Side-chain changes in a nanobody designed against a phage tail termination protein

The site on this phage tail termination protein from Enterobacteriaceae poses a problem of mixed chemistry. Alanines, a leucine, an isoleucine and a tyrosine offer nonpolar surface, while a loop beside them carries an aspartate, an arginine and backbone groups. A binder must cover the nonpolar part without stripping water from polar groups that it cannot pair.

Target sequence: MTPSMYERVRNMFVSAGLTDGRVVQLNFFEDTKKATDAFMVFRPNNGVGLPNSESGEHYVLVDVIGQKDKRGATATAAQAILNYIEANPLVDKCVGQIQSVGFLPPPMLTEEGRPVYRLQFSCLYGE

Starting nanobody (VHH): QVQLQESGGGLVQPGGSLRLSCAASGTDLSVSPMGWYRQAPGKERELVASILGGDYTYYAESVEGRFTISRDNVKNTLYLQMNSLKPEDTAMYYCRDGPTESWGQGTQVTVSS

Predicted starting complex, target first:
Amino acid sequence: MTPSMYERVRNMFVSAGLTDGRVVQLNFFEDTKKATDAFMVFRPNNGVGLPNSESGEHYVLVDVIGQKDKRGATATAAQAILNYIEANPLVDKCVGQIQSVGFLPPPMLTEEGRPVYRLQFSCLYGE
Amino acid sequence: QVQLQESGGGLVQPGGSLRLSCAASGTDLSVSPMGWYRQAPGKERELVASILGGDYTYYAESVEGRFTISRDNVKNTLYLQMNSLKPEDTAMYYCRDGPTESWGQGTQVTVSS
């Protein structure tokens, strides 16, 4: 089975070291209830064209989630990810050409008060 | 080809300080995720500190407040300043370039009275 694009992006981020220090999750955020934990959650972003599993434009959401009261550190991490992707759009063949959609968004809060920066990426995959 | 060479390890007394260096070639430290890892005998290699393209740094809980990761983009060199060293910090320390999954050869840090 070929992994979905959000799984390929998760693998790329993990391999590149972009998730260091964060609990990595797919689809759903699940708070570990440990105050020192931070997270990164990878999700599909539906509603753009018909998906052809092997080629086309794919969208992925990446939630960068910080510790409570660490809004600045979380924003810095999210911006650093955006900067890395801008400089390295073709680093992973399984993802294709990746680029951010928009700038650093305003933060949201989880129910537990953790800051969330929701990043969106488009991945143009051929073959 | 990414090449990483660590230096600056040695023997130091508890409470002492060391500064590790990692000279890098073939990678741009200004945008590349880089990290320091350590491996004590009989243990798995663990992340100690990382710097993510620019200003974001992460530290393992066991070293936070005592260690500082930094870089010099002109020299293309990654640093780890280690203060208030404890015997538990004794390990081989490795520099890693995340995107290429490249490692240096390591530098030994020994903290002993």

Numbering is sequential along each chain rather than by an antibody scheme. Nothing is measured in the laboratory: both the structures and the effects of changes are computed. All changes are in the binder, and each round is compared with the parent sequence, the best design so far.

At the start, binder P33 in CDR1 rests on target A16, G17, L18 and Y84. Binder L47 and S50 meet target D20, while L52, Y56 and Y58 in CDR2 lie against target L18, A80, A77 and G21. In CDR3, binder P99 touches target Y84, and E101 hydrogen-bonds to target S15.

Round 1. The L52I/P99K variant is assessed here, and its predicted binding is much stronger than that of the parent sequence. In CDR2, isoleucine keeps the leucine's contacts with target L18 and A80. In CDR3, lysine trades the proline's contact with target Y84 for a hydrogen bond to target N88. Binder Y58 gains target D20, and E101 loses its bond to target S15. The new polar pairing may help, but the changes cannot be credited separately. Both are carried forward.

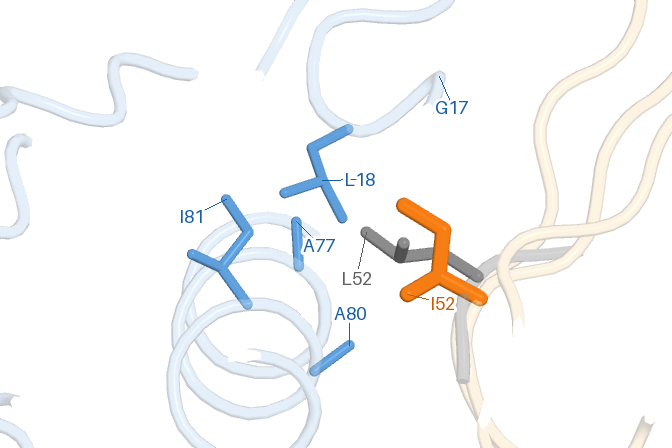
L52I near target L18, A80 and I81, with the old side chain gray, the new one orange and target residues blue. The close-ups each come from a single predicted structure, whose polar contacts are dashed; the text follows the consensus of the predictions, so the two can differ.

Round 2. Given K99F, the variant is expected to fall far short of the parent sequence in binding. The ring lies against target Y84, N88 and V91 but cannot keep the lysine's hydrogen bond to N88, and binder Y56 loses target T76. A rigid, bulky group apparently suits this partly polar spot poorly. K99 stays.

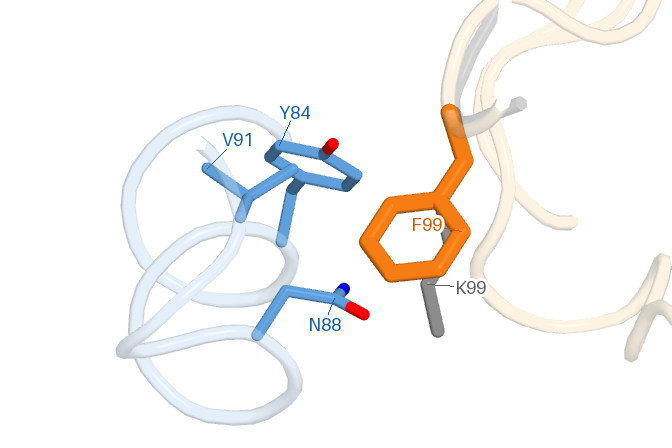
K99F with target Y84, N88 and V91.

Round 3. In terms of predicted binding, P33Y/I52V is a large step backward. Tyrosine hydrogen-bonds to target D20 but gives up the proline's contact with target Y84. Valine leaves target L18 and A80 for Y84, and binder E101 regains its bond to target S15. The large ring may displace CDR2 from its nonpolar patch, although neither change is isolated. Neither is kept.

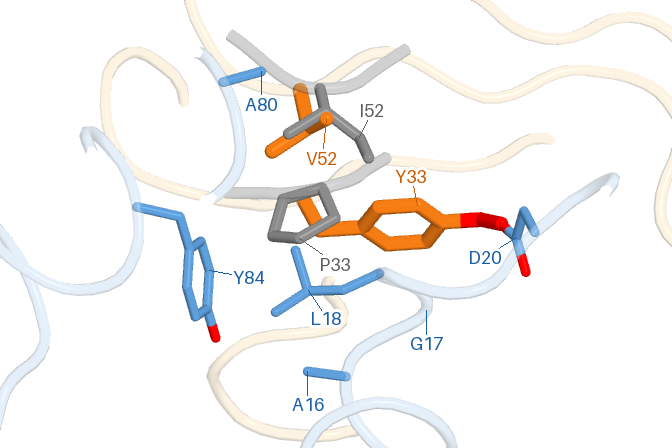
P33Y/I52V with target A16, L18, D20, A80 and Y84.

Round 4. For G98V, the predicted outcome is a large loss of affinity. This CDR3 glycine only grazes target S15 and A16, yet with valine no reliable complex is obtained. The loop may need glycine's backbone freedom, or may pass too close to the target to fit a branched side chain. G98 stays.

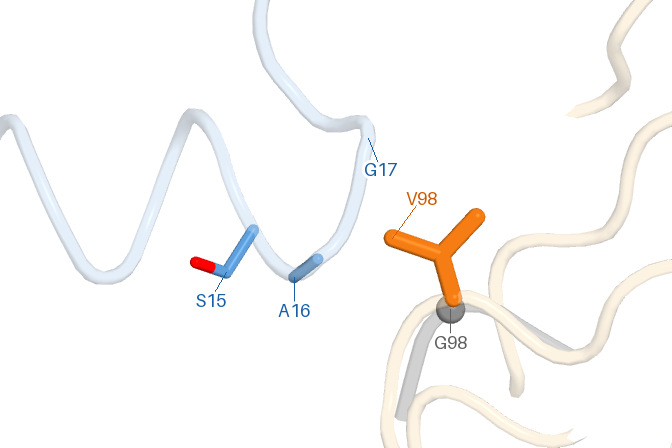
G98V laid onto the earlier design's pose, with target S15, A16 and G17.

Round 5. Relative to the parent sequence, I52V/Y58F is predicted to favor complex formation. Valine still meets target L18 and A80, and phenylalanine still covers target D20 and G21. The difference appears at binder Y56, which leaves target T76, reaches A80 and hydrogen-bonds to target R22 and the L18 backbone. Trimming its neighbors plausibly lets this tyrosine settle in. Both changes are adopted, and their success points toward P33Y as the trouble in round 3.

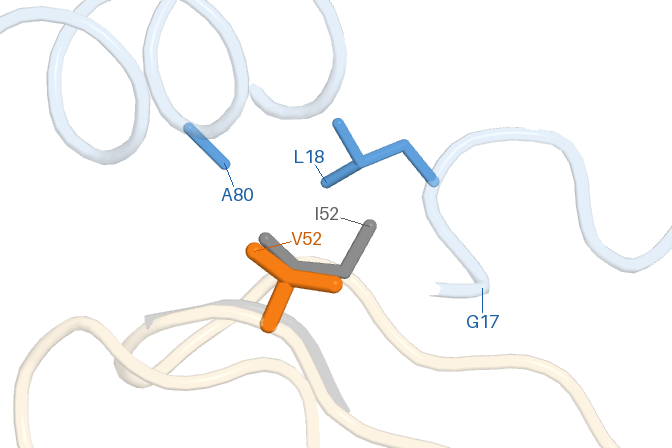
I52V with target G17, L18 and A80.

Round 6. For the P33T/F58Y variant, computed affinity falls. Threonine hydrogen-bonds to the backbone of target A16 but loses the proline's contacts with target L18 and Y84. Tyrosine at 58 meets the same residues as phenylalanine. The binder V31 backbone gains a bond to target N88, while Y56 loses its hydrogen bonds and its contact with target A80. The new polar contacts seem not to repay these losses, and the parent sequence stands.

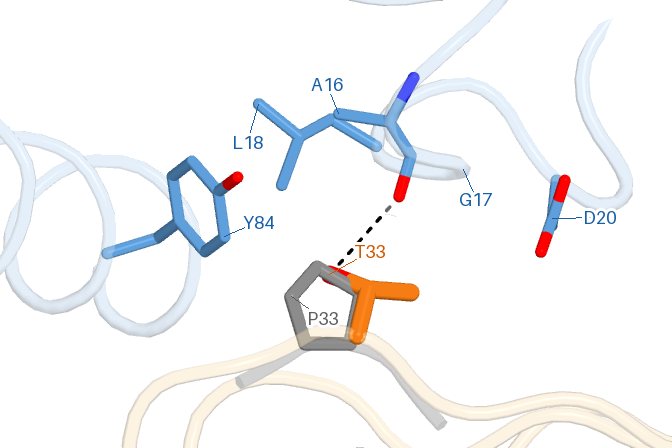
P33T with target A16, G17, L18 and Y84.

Round 7. The K99G variant is examined next, and its modelled binding is stronger than that of the parent sequence. The lysine's bond to target N88 and its packing on N88 and V91 disappear, leaving glycine in faint contact with target A16, Y84 and V91. However, binder V31 gains target N83, and Y56 gains target L18. Removing the side chain may let the other loops sit closer, which would outweigh a hydrogen bond made by a flexible lysine. G99 is carried forward.

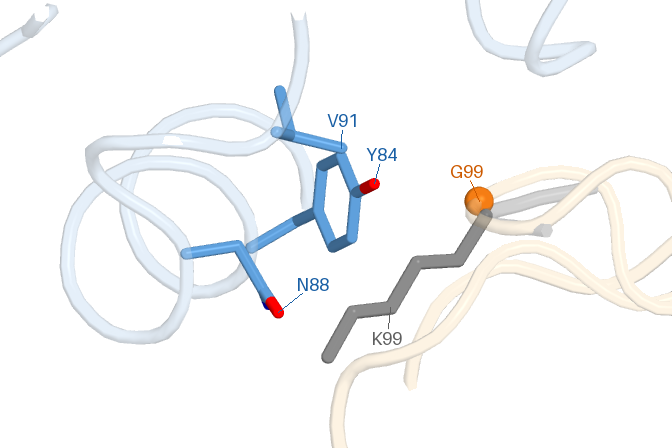
K99G with target Y84, N88 and V91.

Round 8. Given D55E, the variant is expected to roughly equal the parent sequence in binding. Either acid at this CDR2 position merely brushes target T76, so the extra methylene keeps the charge and finds no new partner. D55 is retained.

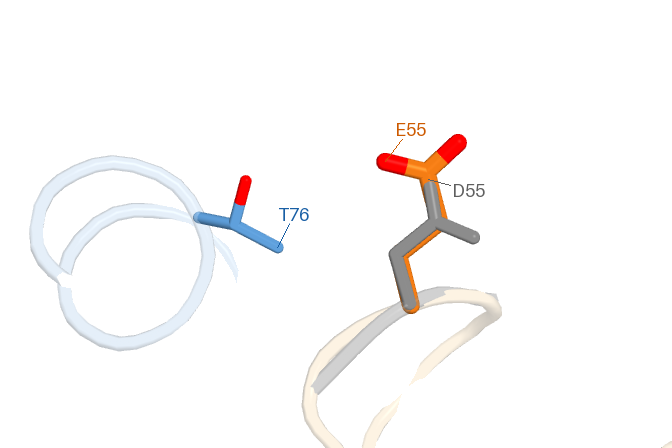
D55E with target T76.

Round 9. In terms of expected binding, S32W/D55T is a major setback. Binder S32 in CDR1 and D55 only skim target Y84 and T76, respectively, but the variant has no dependable binding orientation. Tryptophan may be too large to fit beside the target helix, though a role for the threonine cannot be excluded. Both are discarded.

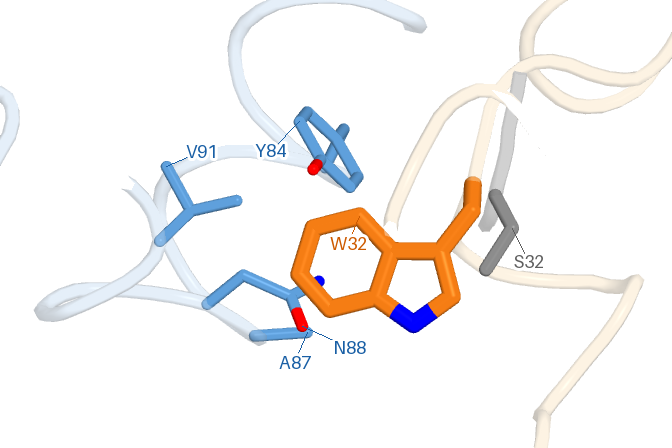
S32W laid onto the earlier design's pose, with target Y84, A87, N88 and V91.

Round 10. For P33A/F58Y, the prediction is essentially no change in affinity. Alanine keeps target Y84 but loses A16 and L18, and the ring at 58 still covers target D20 and G21. Binder V31 trades target N83 for a backbone bond to N88, and D55 gains target T76. Binder Y56 loses packing on target L18 but keeps its hydrogen bonds, so these do not require phenylalanine at 58. The exchanges appear to balance, and the parent sequence is unchanged.

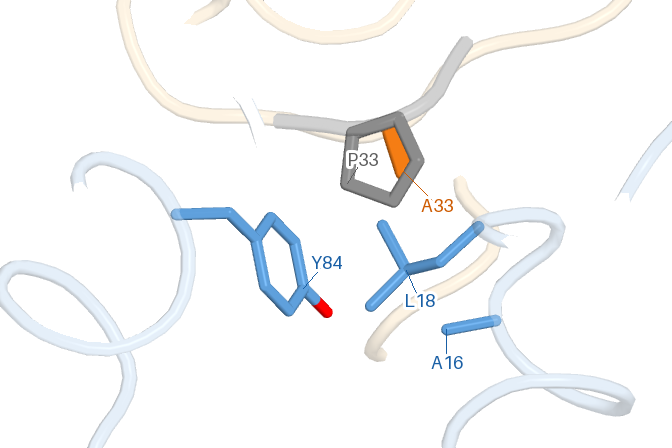
P33A with target A16, L18 and Y84.

Round 11. Relative to the parent sequence, P33F/S50F is predicted to strongly disfavor complex formation. The parent's proline fits against target A16, L18 and Y84, and its serine in CDR2 hydrogen-bonds to target D20. With phenylalanines, no credible complex emerges. Crowding is a likely cause, as is leaving the aspartate without its hydroxyl partner, but the effects cannot be separated. Neither change is kept.

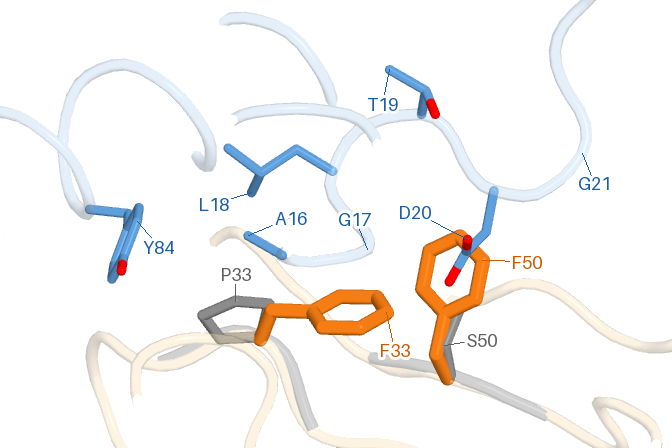
P33F/S50F laid onto the earlier design's pose, with target A16, L18, D20 and Y84.

Round 12. For the R96Y variant, predicted affinity drops sharply. This CDR3 arginine hydrogen-bonds to the backbone of target S15, whereas the tyrosine variant cannot be placed on the target with confidence. A stiff ring probably cannot reproduce the reach and donor geometry of arginine. R96 stays.

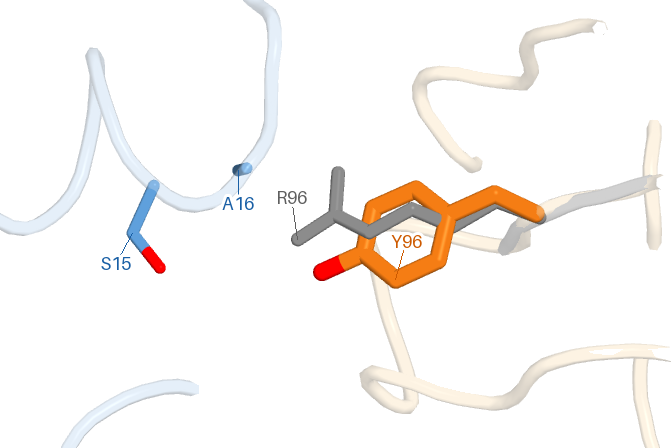
R96Y laid onto the earlier design's pose, with target S15 and A16.

Round 13. Here the variant is P33V/F58Y, and its computed binding is much weaker than that of the parent sequence. Valine keeps the proline's partners and adds target G17, while position 58 keeps its own. Binder V31 again trades target N83 for N88, and Y56 loses both its packing and its backbone bond at target L18. This variant differs from that of round 10 only at position 33, so valine is the liability relative to alanine, perhaps because its branch pushes on the target loop. The pair is rejected.

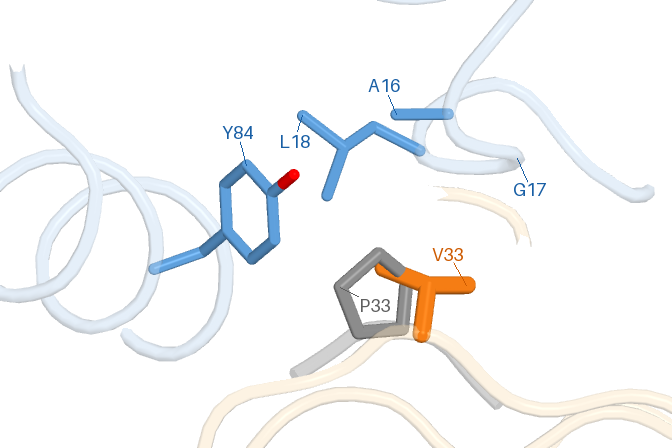
P33V with target A16, G17, L18 and Y84.

Round 14. Given Y56G/G99E, the variant is expected to bind far less well than the parent sequence. The tyrosine's hydrogen bonds and its packing on target L18, A77, A80 and I81 vanish, and the binder adopts a different pose. There, G56 lies loosely by target L124, while E99 meets target D92 and K93 and bonds to the K93 backbone. Losing an aromatic anchor is a plausible cause, though the glutamate may contribute. Neither change is kept.

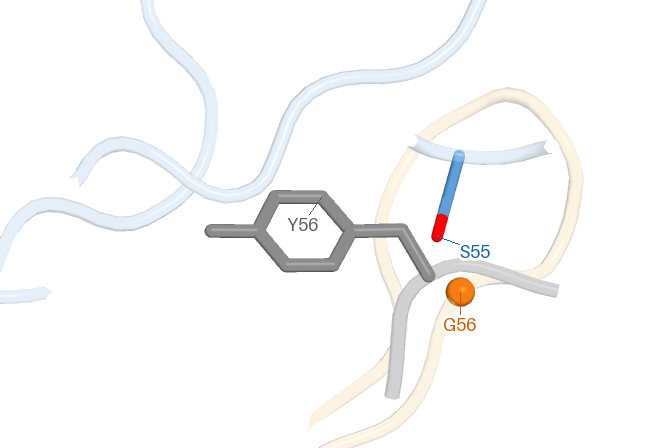
Y56G, with the old binder laid onto the new pose and target S55 drawn.

Round 15. In terms of predicted binding, R96N is a steep decline. The bond to the target S15 backbone is lost, asparagine finds no lasting partner, and the pose changes. Asparagine can donate hydrogen bonds but is short and neutral, so together with round 12 this suggests a need for arginine's length or charge. R96 again stays.

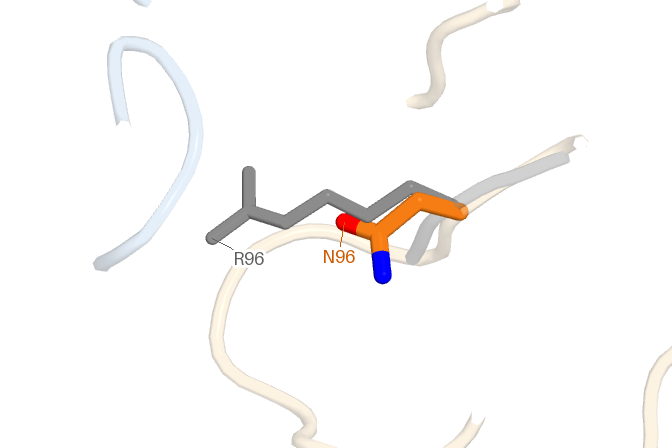
R96N, with the old binder laid onto the new pose and no target residue close enough to be drawn.

Round 16. For V31I/G99P, the modelled outcome is a large loss of affinity. In CDR1, isoleucine keeps target N83 but exchanges A87 for Y84. Proline also meets target Y84, and binder P33 gains target G17. These contacts do not explain the size of the loss, although proline may restrict a CDR3 shape that glycine allows. Both changes are dropped.

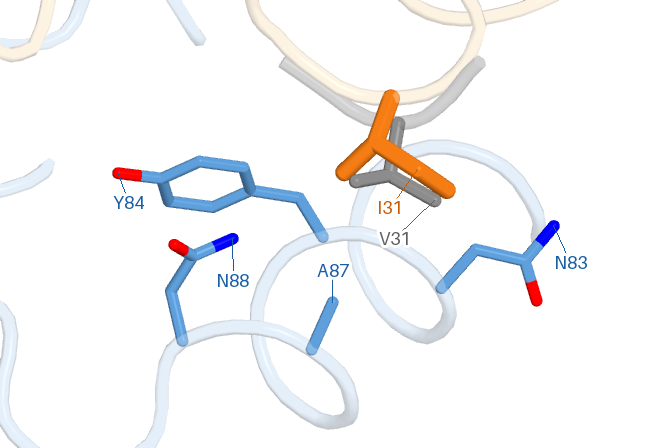
V31I with target N83, Y84, A87 and N88.

Round 17. Relative to the parent sequence, P33W/G99M is expected to disfavor complex formation markedly. Tryptophan bonds to the target G17 backbone and spreads over target L18, A80, I81 and Y84, while methionine touches target V91. Binder V52 loses target L18 and A80, V31 trades target N83 for N88, and Y56 gains target T76. The indole seems to take over the valine's patch rather than add to it, though methionine may share the cost. The parent sequence stands.

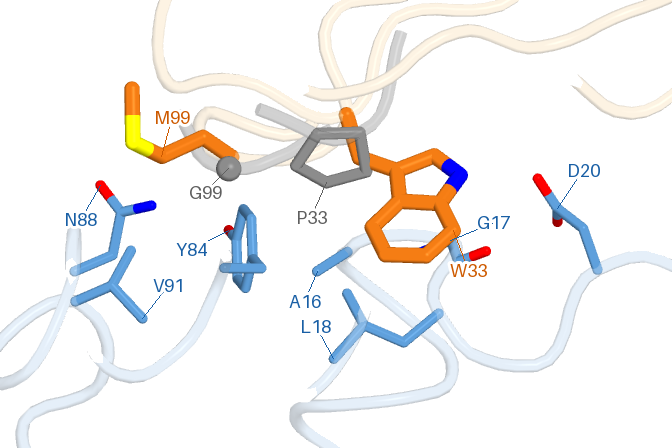
P33W/G99M with target G17, L18, Y84 and V91.

Round 18. For the F58H/G99M variant, predicted affinity falls. Histidine covers target D20 and G21 as phenylalanine does, and methionine now meets target Y84 and N88. Binder Y56 loses the packing on target L18 that arrived with G99. A side chain at 99 may again hold the binder away, but the more polar ring at 58 could also matter. Neither change is adopted.

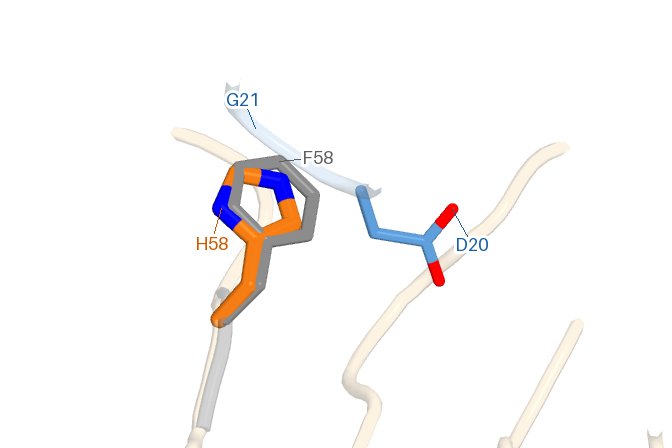
F58H with target D20 and G21.

The best design overall is the round 7 variant, which differs from the start by L52V/Y58F/P99G. Its modelled interface is confident and its predicted binding is far stronger than that of the start, although real binding remains unknown.

Final sequence: QVQLQESGGGLVQPGGSLRLSCAASGTDLSVSPMGWYRQAPGKERELVASIVGGDYTFYAESVEGRFTISRDNVKNTLYLQMNSLKPEDTAMYYCRDGGTESWGQGTQVTVSS

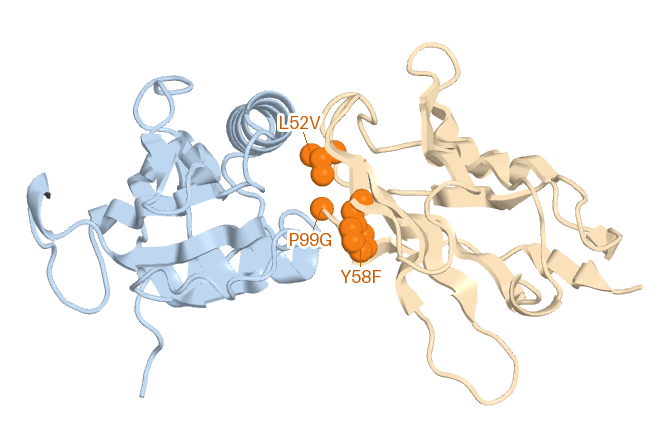
The whole final complex, with the target pale blue, the binder pale orange and side chains that differ from the start as orange spheres.

The predictions favor a close fit around target L18 and the helix bearing A77, A80, I81 and Y84. Binder Y56 appears central, combining ring packing with hydrogen bonds to target R22 and the L18 backbone. Compact nonpolar residues surround it: valine at 52, proline at 33 (alanine is tolerated alongside Y58), and valine at 31 against target N83 and A87. Target D20 is met by the hydroxyl of binder S50, by L47 and by a phenylalanine or tyrosine ring at 58. Target S15 pairs with binder E101 and with R96, which neither tyrosine nor asparagine replaces. Glycine is favored at binder positions 98 and 99.

The predictions argue against aromatic or beta-branched residues at 33, added bulk at 98 or 99, and removal of R96. Variants that remove Y56 or put large rings at 32 or 50 also fare poorly, although these changes are seen only in pairs. Throughout, a new contact is seldom favored when it comes at the expense of the existing fit around target L18.